Mutating a nanobody against a DUF1934 family protein

The target was a DUF1934 family protein from a Mollicutes bacterium: MSKIQINSILKTSNEVIKKEFMGIIIDNKIIYDEDKIKVTILLNKDQLKMKRETSDYCISFAFSNNCTSKCVYNVKKPNMVIYLNVETKCLIIDDNRIIIEYDLYQEKELIESVMFELMYEVIR

The starting nanobody, numbered sequentially along its chain, was: QVQLQESGGGLVQAGGSLRLSCATSTHDLRRDIMAWFRQAPGKEREFVAVLSSRGSRTDYANSVKNRFTISRDNAKNTVYLQMNSLKPEDTAVYYCAAIDIDELILPKGGLFNWGQGTQVTVSS

The two are predicted to dock like this:
């Protein structure tokens, strides 16, 4: 288990959001808190799974190049599930950098195009 | 702040029909995921129906499937719930809810913008 300093950039059609966090890396898993949101990223060779969870909801993503996957948005109170589709346009996983570009659909309707970049450095 | 207003509730005999409306003058609903929920006395608020942000996809609670239809009229900035073959167990306060697509990607608080509710009472 290693502590990491995280810098993230999220770009949507309307916003560019840059944030810094402290997190941990355990094997192939990155964990950090973005305010009240617990973010868990599981890194596999050519795949990335991301979960964003609060007391009110849990959002699960799966990214893999050249794939369409499910995004599951579990609302906890009141209970409801929203199913979305993710088309991964670009997934780059380097030693200290993750870049994800994806289109988010509800069924066949484009909701948003997103670019997410996460850079992290191990802190002794 | 989004201000959703439901209308169209009332008293109806079992087997009857009602159409609920949900509108706002303060927010453009065209990009929102729109949903209806209901709350019977002494019960938790439960999911009824959801309509995609572009309106081409719907989903329903099993208890209302094939009896209720959610739709929208973008020219009127209004979402509807057509309720047919009403049963006494459909008696509840019905709430409209809006989910901004930006809140799906980066939820910053409560996911839903709730309406005030409208009472539906189904008599035997």
């Amino acid at each position: 288990m290693s502590k990491i300093q995280i810098n993230s950039i999220l770009k949507t059609s309307n916003e560019v959001i840059k944030k810094e966090f402290m997190g941990i890396i355990i094997d192939n898993k990155i964990i950090y808190d973005e305010d009240k949101i617990k973010v868990t990223i599981l890194l596999n060779k050519d795949q990335l799974k991301m979960k964003r969870e609060t007391s009110d909801y849990c959002i699960s993503f799966a990214f893999s190049n050249n794939c369409t996957s499910k995004c599951v948005y579990n609302v906890k109170k009141p209970n409801m599930v929203i199913y979305l589709n993710v088309e991964t346009k670009c997934l780059i996983i380097d030693d200290n950098r993750i870049i994800i570009e994806y289109d988010l659909y509800q069924e066949k309707e484009l909701i948003e195009s997103v670019m997410f970049e996460l850079m992290y450095e191990v802190i002794r | 702040q989004v201000q959703l207003q439901e209308s169209g509730g009332g008293l109806v005999q079992a087997g009857g029909s009602l159409r609920l409306s949900c509108a706002t003058s303060t927010h453009d609903l065209r990009r929102d995921i729109m949903a209806w929920f209901r709350q019977a006395p002494g019960k938790e608020r439960e999911f009824v129906a959801v309509l995609s942000s572009r309106g081409s996809r719907t989903d329903y609670a099993n208890s209302v499937k094939n009896r209720f239809t959610i739709s929208r009229d973008n020219a009127k900035n209004t979402v509807y719930l057509q309720m047919n073959s009403l049963k006494p167990e459909d008696t509840a306060v019905y709430y409209c809810a809006a989910i901004d697509i930006d809140e799906l990607i980066l939820p910053k608080g409560g996911l839903f913008n709730w309406g005030q509710g409208t009472q539906v009472t189904v008599s035997s």

All structures were computer models, and the binding outcomes drawn from them were predicted rather than measured.

Round 1 tried R54S and R57S in the binder's CDR2. R54 had rested against target E109 and hydrogen-bonded to the target's L110 backbone, while R57 lay against target E107. Computed binding stayed level, and neither mutation was kept. S54 only grazed the target, but S57 hydrogen-bonded to E107, which may have offset the loss.

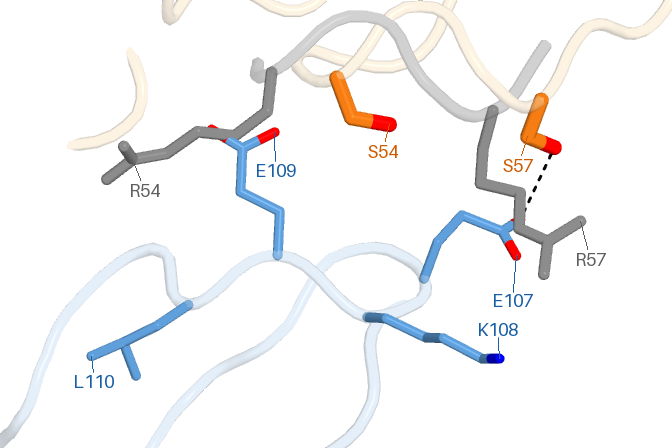
R54S and R57S near target E107, E109 and L110, with old side chains gray, new ones orange and target residues blue. Throughout, dashed lines are the polar contacts of just the one model drawn; the text follows the consensus of the predictions, so the two can differ.

Round 2 made I99V and D102R in CDR3. I99 had only brushed target M80 and I82, and D102 sat near the similarly charged target E112. The modelled interaction got stronger, making this the best design so far. V99 packed against target Y73 and R102 against target I111. Relief of charge repulsion plausibly helped, although the two mutations were not tested apart.

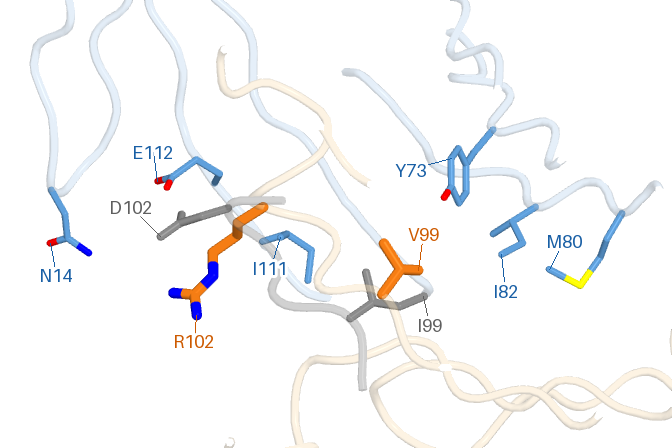
D102R and I99V with target Y73, M80, I82, I111 and E112.

Round 3 paired S52T in CDR2 with L106F in CDR3. S52 had hydrogen-bonded to target E107, and the L106 backbone to target R52. The variant was predicted to bind more weakly and was dropped. F106 reached target L10, but both hydrogen bonds disappeared, as did packing against target Y73, I59 and F61. The bulkier side chains may have shifted the loops.

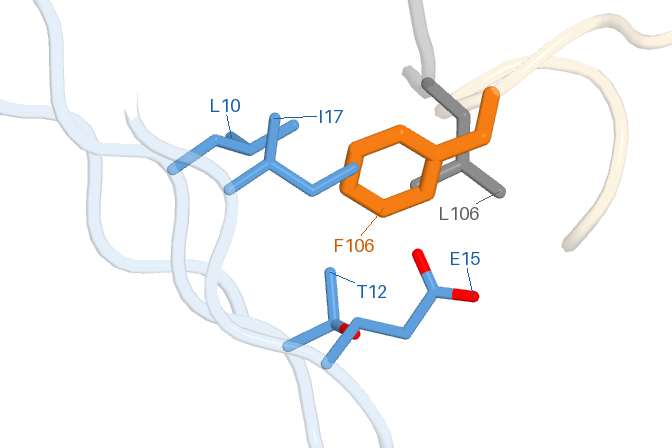
L106F among target L10, T12, E15 and I17.

Round 4 combined R57S with G110R in CDR3. R57 had lain against target E107 and formed a backbone hydrogen bond to it, while the G110 backbone bonded to target Y57 and Y73. Predicted binding hardly moved, so the earlier design stood. S57 again bonded to E107, and R110 found no lasting partner. Binder L111 gained packing on Y73, perhaps compensating.

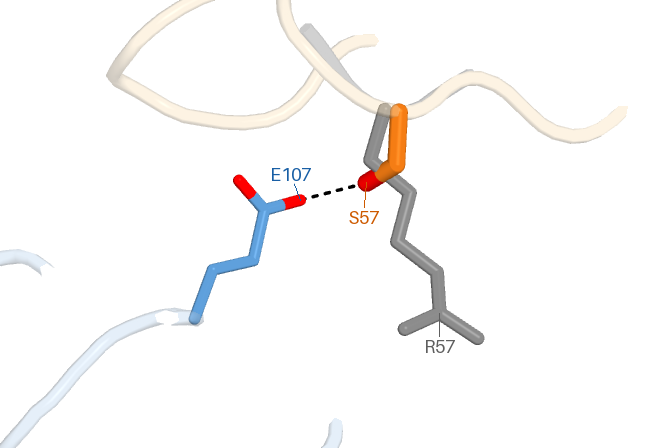
R57S beside target E107.

Round 5 introduced I101F and I105T in CDR3. I101 had nestled against target L84, Q106 and I111, and I105 against target F61 and V114. Computed binding went down sharply, and the pair was discarded. The variant could not be placed reliably on the target. A rigid ring might have crowded the first site, or a small polar threonine might have served the greasy second site poorly.

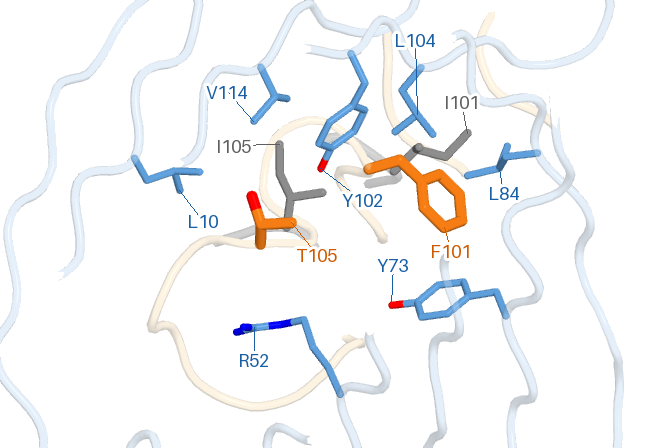
I105T and I101F with target residues including L84, L104 and V114.

Round 6 tested R102G and L106P in CDR3, where R102 had touched target I111 and the L106 backbone had bonded to target R52. The modelled interaction became far weaker, and neither was retained. The position of the nanobody was too uncertain to assign contacts. Glycine removes a side chain and proline restricts the backbone, so either could have unsettled the loop.

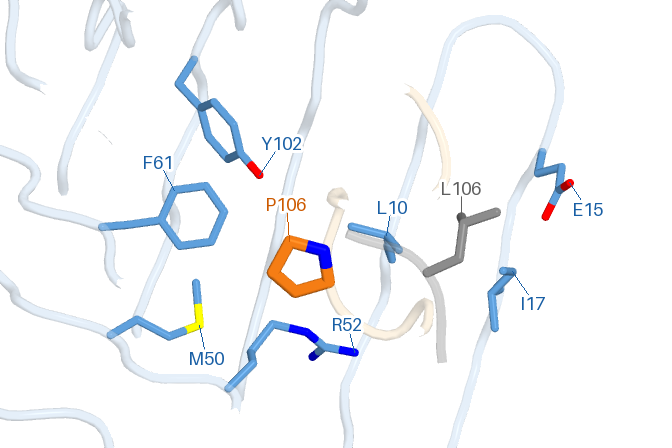
L106P near target L10, I17 and R52, with the variant laid onto the earlier design's pose.

Round 7 brought I105Y and L111F into CDR3. I105 had contacted target F61 and V114, and L111 target D56 and Y57. This variant was predicted to bind more weakly and was set aside. Y105 left F61 but reached target T12 and L104 and hydrogen-bonded to target E112, while F111 met target Y57, Y73 and V75. Binder V99, I101 and R102 all lost contacts, suggesting that the rings fitted at their neighbours' expense.

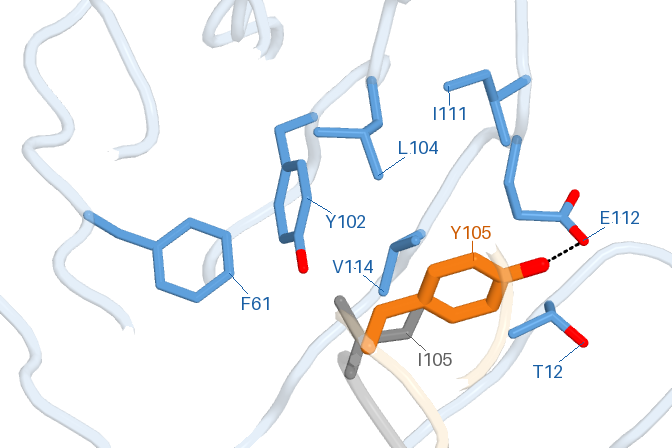
I105Y with target T12, F61, L104, E112 and V114.

Round 8 made R57N in CDR2 and P107K in CDR3. R57 had engaged target E107, and P107 had rested on target I17, K19 and E34. Computed binding went down, so both were abandoned. N57 held on to E107, but K107 merely skimmed target R52, and the binder's L106 backbone lost its bond there. A positive side chain may have been unwelcome near the target's R52 and K19.

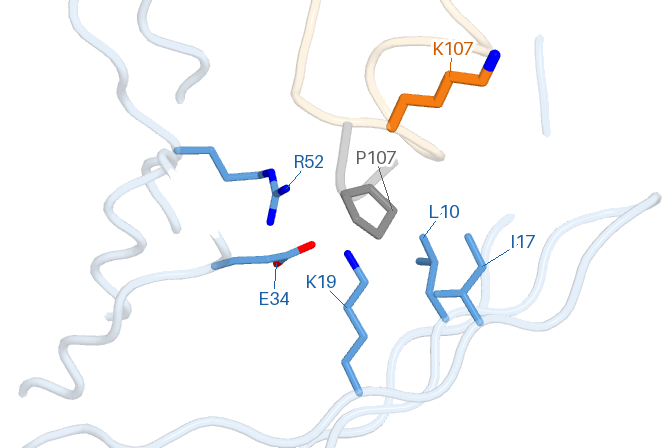
P107K near target I17, K19, E34 and R52.

Round 9 changed CDR3 with L104V, P107G and L111G. L104 had touched target I59 and Y73, P107 target I17, K19 and E34, and L111 target D56 and Y57. The modelled interaction got much stronger, and this became the best design so far. V104 kept both partners and added Y57, while the glycines made little contact. Binder I101 gained target Y73 and binder I105 gained target L104, although two backbone hydrogen bonds were lost. A slimmer, more flexible loop perhaps settled better, but no single mutation could be credited.

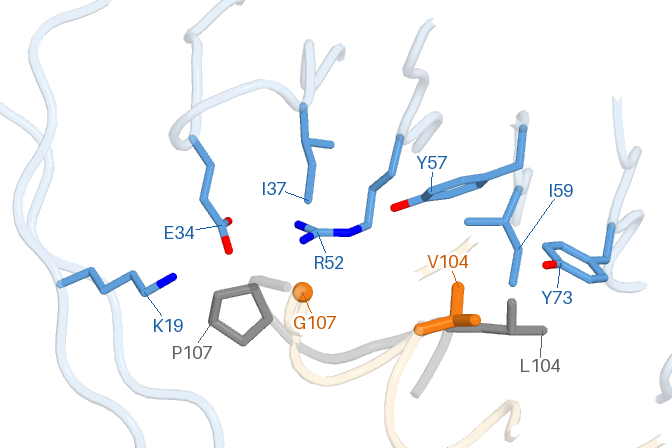
L104V and P107G with target E34, R52, Y57, I59 and Y73.

Round 10 applied S53R and R57S to CDR2. S53 had hydrogen-bonded to target Q106 through both backbone and side chain, and R57 now formed a salt bridge with target E107. The variant was predicted to bind more tightly, and both mutations were carried forward. R53 kept the backbone bond, lay along target E109 and I111, and formed a salt bridge with E109. S57 hydrogen-bonded to E107. Since R57S had appeared in two neutral pairs, R53 seemed the likelier contributor.

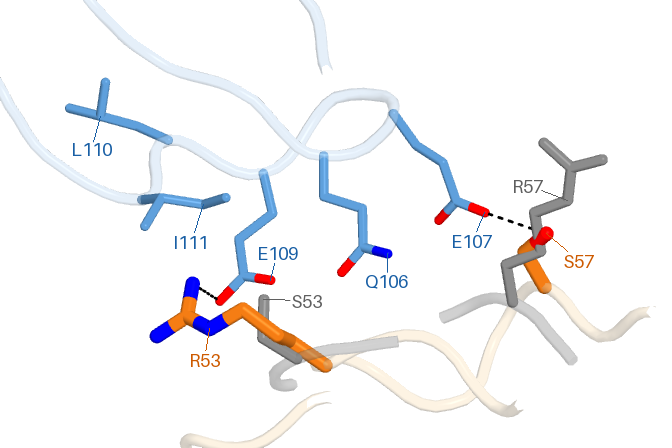
S53R and R57S with target Q106, E107, E109 and I111.

Round 11 tried T58A in CDR2 and F112L in CDR3. T58 had no persistent target contact, while F112 sat against target V75 and M80. Computed binding went up, and both joined the best design so far. A58 stayed clear of the target and L112 touched the same hydrophobic pair, so the contacts did not explain the gain.

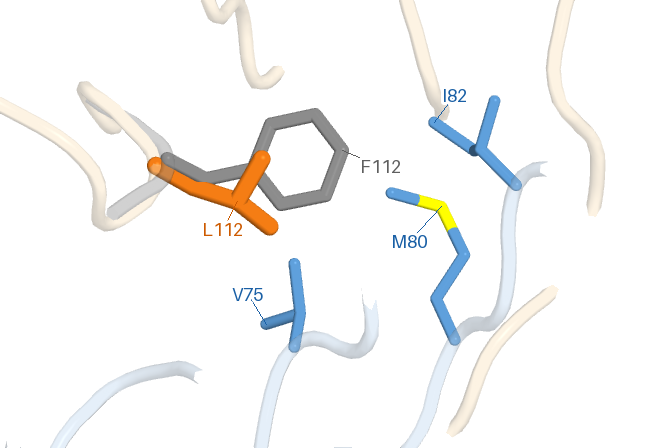
F112L beside target V75, M80 and I82.

Round 12 made R53I and R54S in CDR2. R53 had bonded to target Q106, packed along target E109 and I111, and paired with the charge of E109, which R54 also touched. The modelled interaction was essentially unchanged, and the arginines stayed. I53 preserved the backbone bond and the packing, S54 bonded to target E107, and binder R31 found the target backbone at L110 and I111. The salt bridge therefore appeared replaceable.

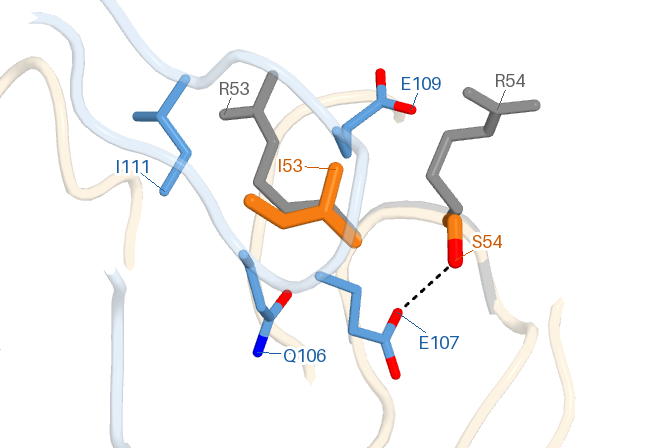
R53I and R54S with target Q106, E107, E109 and I111.

Round 13 combined S56H in CDR2 with G110V and L112I in CDR3. S56 had hydrogen-bonded to target E107, the G110 backbone had bonded to target Y73, and L112 had touched target V75 and M80. Computed binding held steady, and none was adopted. V110 kept its bond and added packing on target Y57 and V75. However, H56 only leaned on E107, binder S57 lost its bond there, and I112 left M80, so gains and losses probably cancelled.

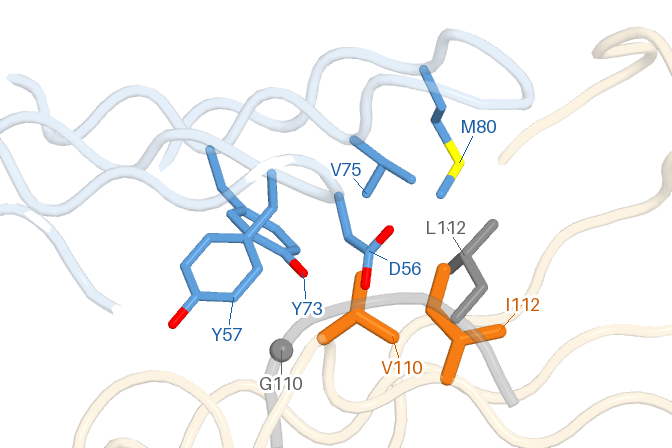
G110V and L112I with target Y57, Y73, V75 and M80.

Round 14 paired V104M with G110V in CDR3. V104 had fitted against target Y57, I59 and Y73, and the G110 backbone had bonded to Y73. The variant was predicted to bind far more weakly and was dropped. M104 lost Y57, while V110 kept its bond and touched target D56, and binder R102 gained a salt bridge with target E112. Because G110V had been tolerated in another combination, the long methionine was the likelier cause, though these modest contact changes hardly explained so large a fall.

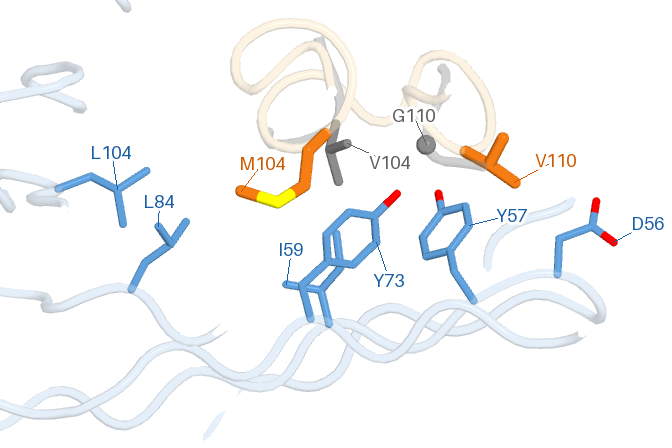
V104M and G110V with target D56, Y57, I59 and Y73.

Round 15 tested S52A and R53D in CDR2. S52 had touched target Q106, and R53 had engaged target Q106, E109 and I111. The modelled interaction got weaker, and the pair was not kept. A52 still met Q106, but D53 lost the backbone bond, the salt bridge and most of the packing. A short acidic side chain probably suited the surroundings of E109 poorly.

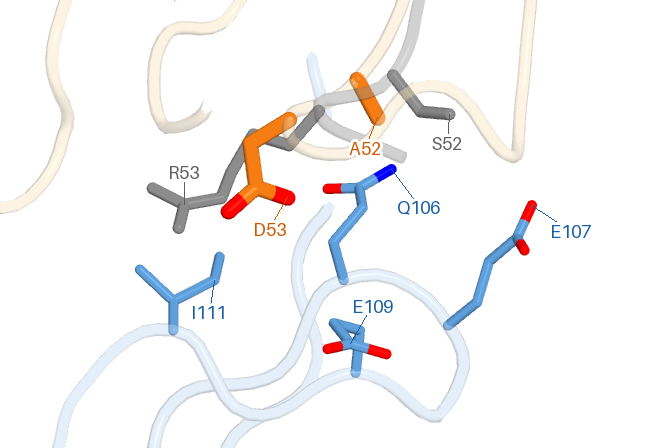
R53D and S52A with target Q106, E107, E109 and I111.

The best design overall came from round 11 and carried S53R, R57S, T58A, I99V, D102R, L104V, P107G, L111G and F112L. It was predicted to bind far more tightly than the start, with a confidently modelled interface.

Its sequence was: QVQLQESGGGLVQAGGSLRLSCATSTHDLRRDIMAWFRQAPGKEREFVAVLSRRGSSADYANSVKNRFTISRDNAKNTVYLQMNSLKPEDTAVYYCAAVDIREVILGKGGGLNWGQGTQVTVSS

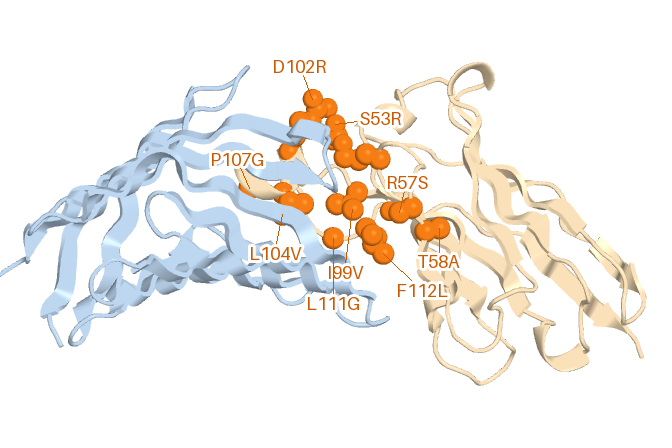
The final complex, with the target pale blue, the binder pale orange and the side chains that differ from the start as orange spheres.

Against this target, the predictions favored compact aliphatic side chains in CDR3. Binder V99, I101 and V104 gathered around target Y73, I105 covered target F61, L104 and V114, and L112 met target V75 and M80. Framework F37, R45, F47 and W114 covered target P78 and M80, although these were never varied. Glycines at binder positions 107 and 111 belonged to the largest predicted gain.

Along the target's acidic stretch from E107 to E112, the models favored arginine at binder position 102, small hydrogen-bonding serines at 56 and 57, and a residue at 53 that could pack on target E109 and I111 while its backbone bonded to target Q106. They argued against acidic residues at binder positions 53 and 102. Variants with aromatic rings at 101, 105, 106 or 111, methionine at 104, threonine at 105, glycine at 102, proline at 106 or lysine at 107 were also predicted to bind more weakly. Every mutation came with at least one other, so these preferences remained inferences from combinations.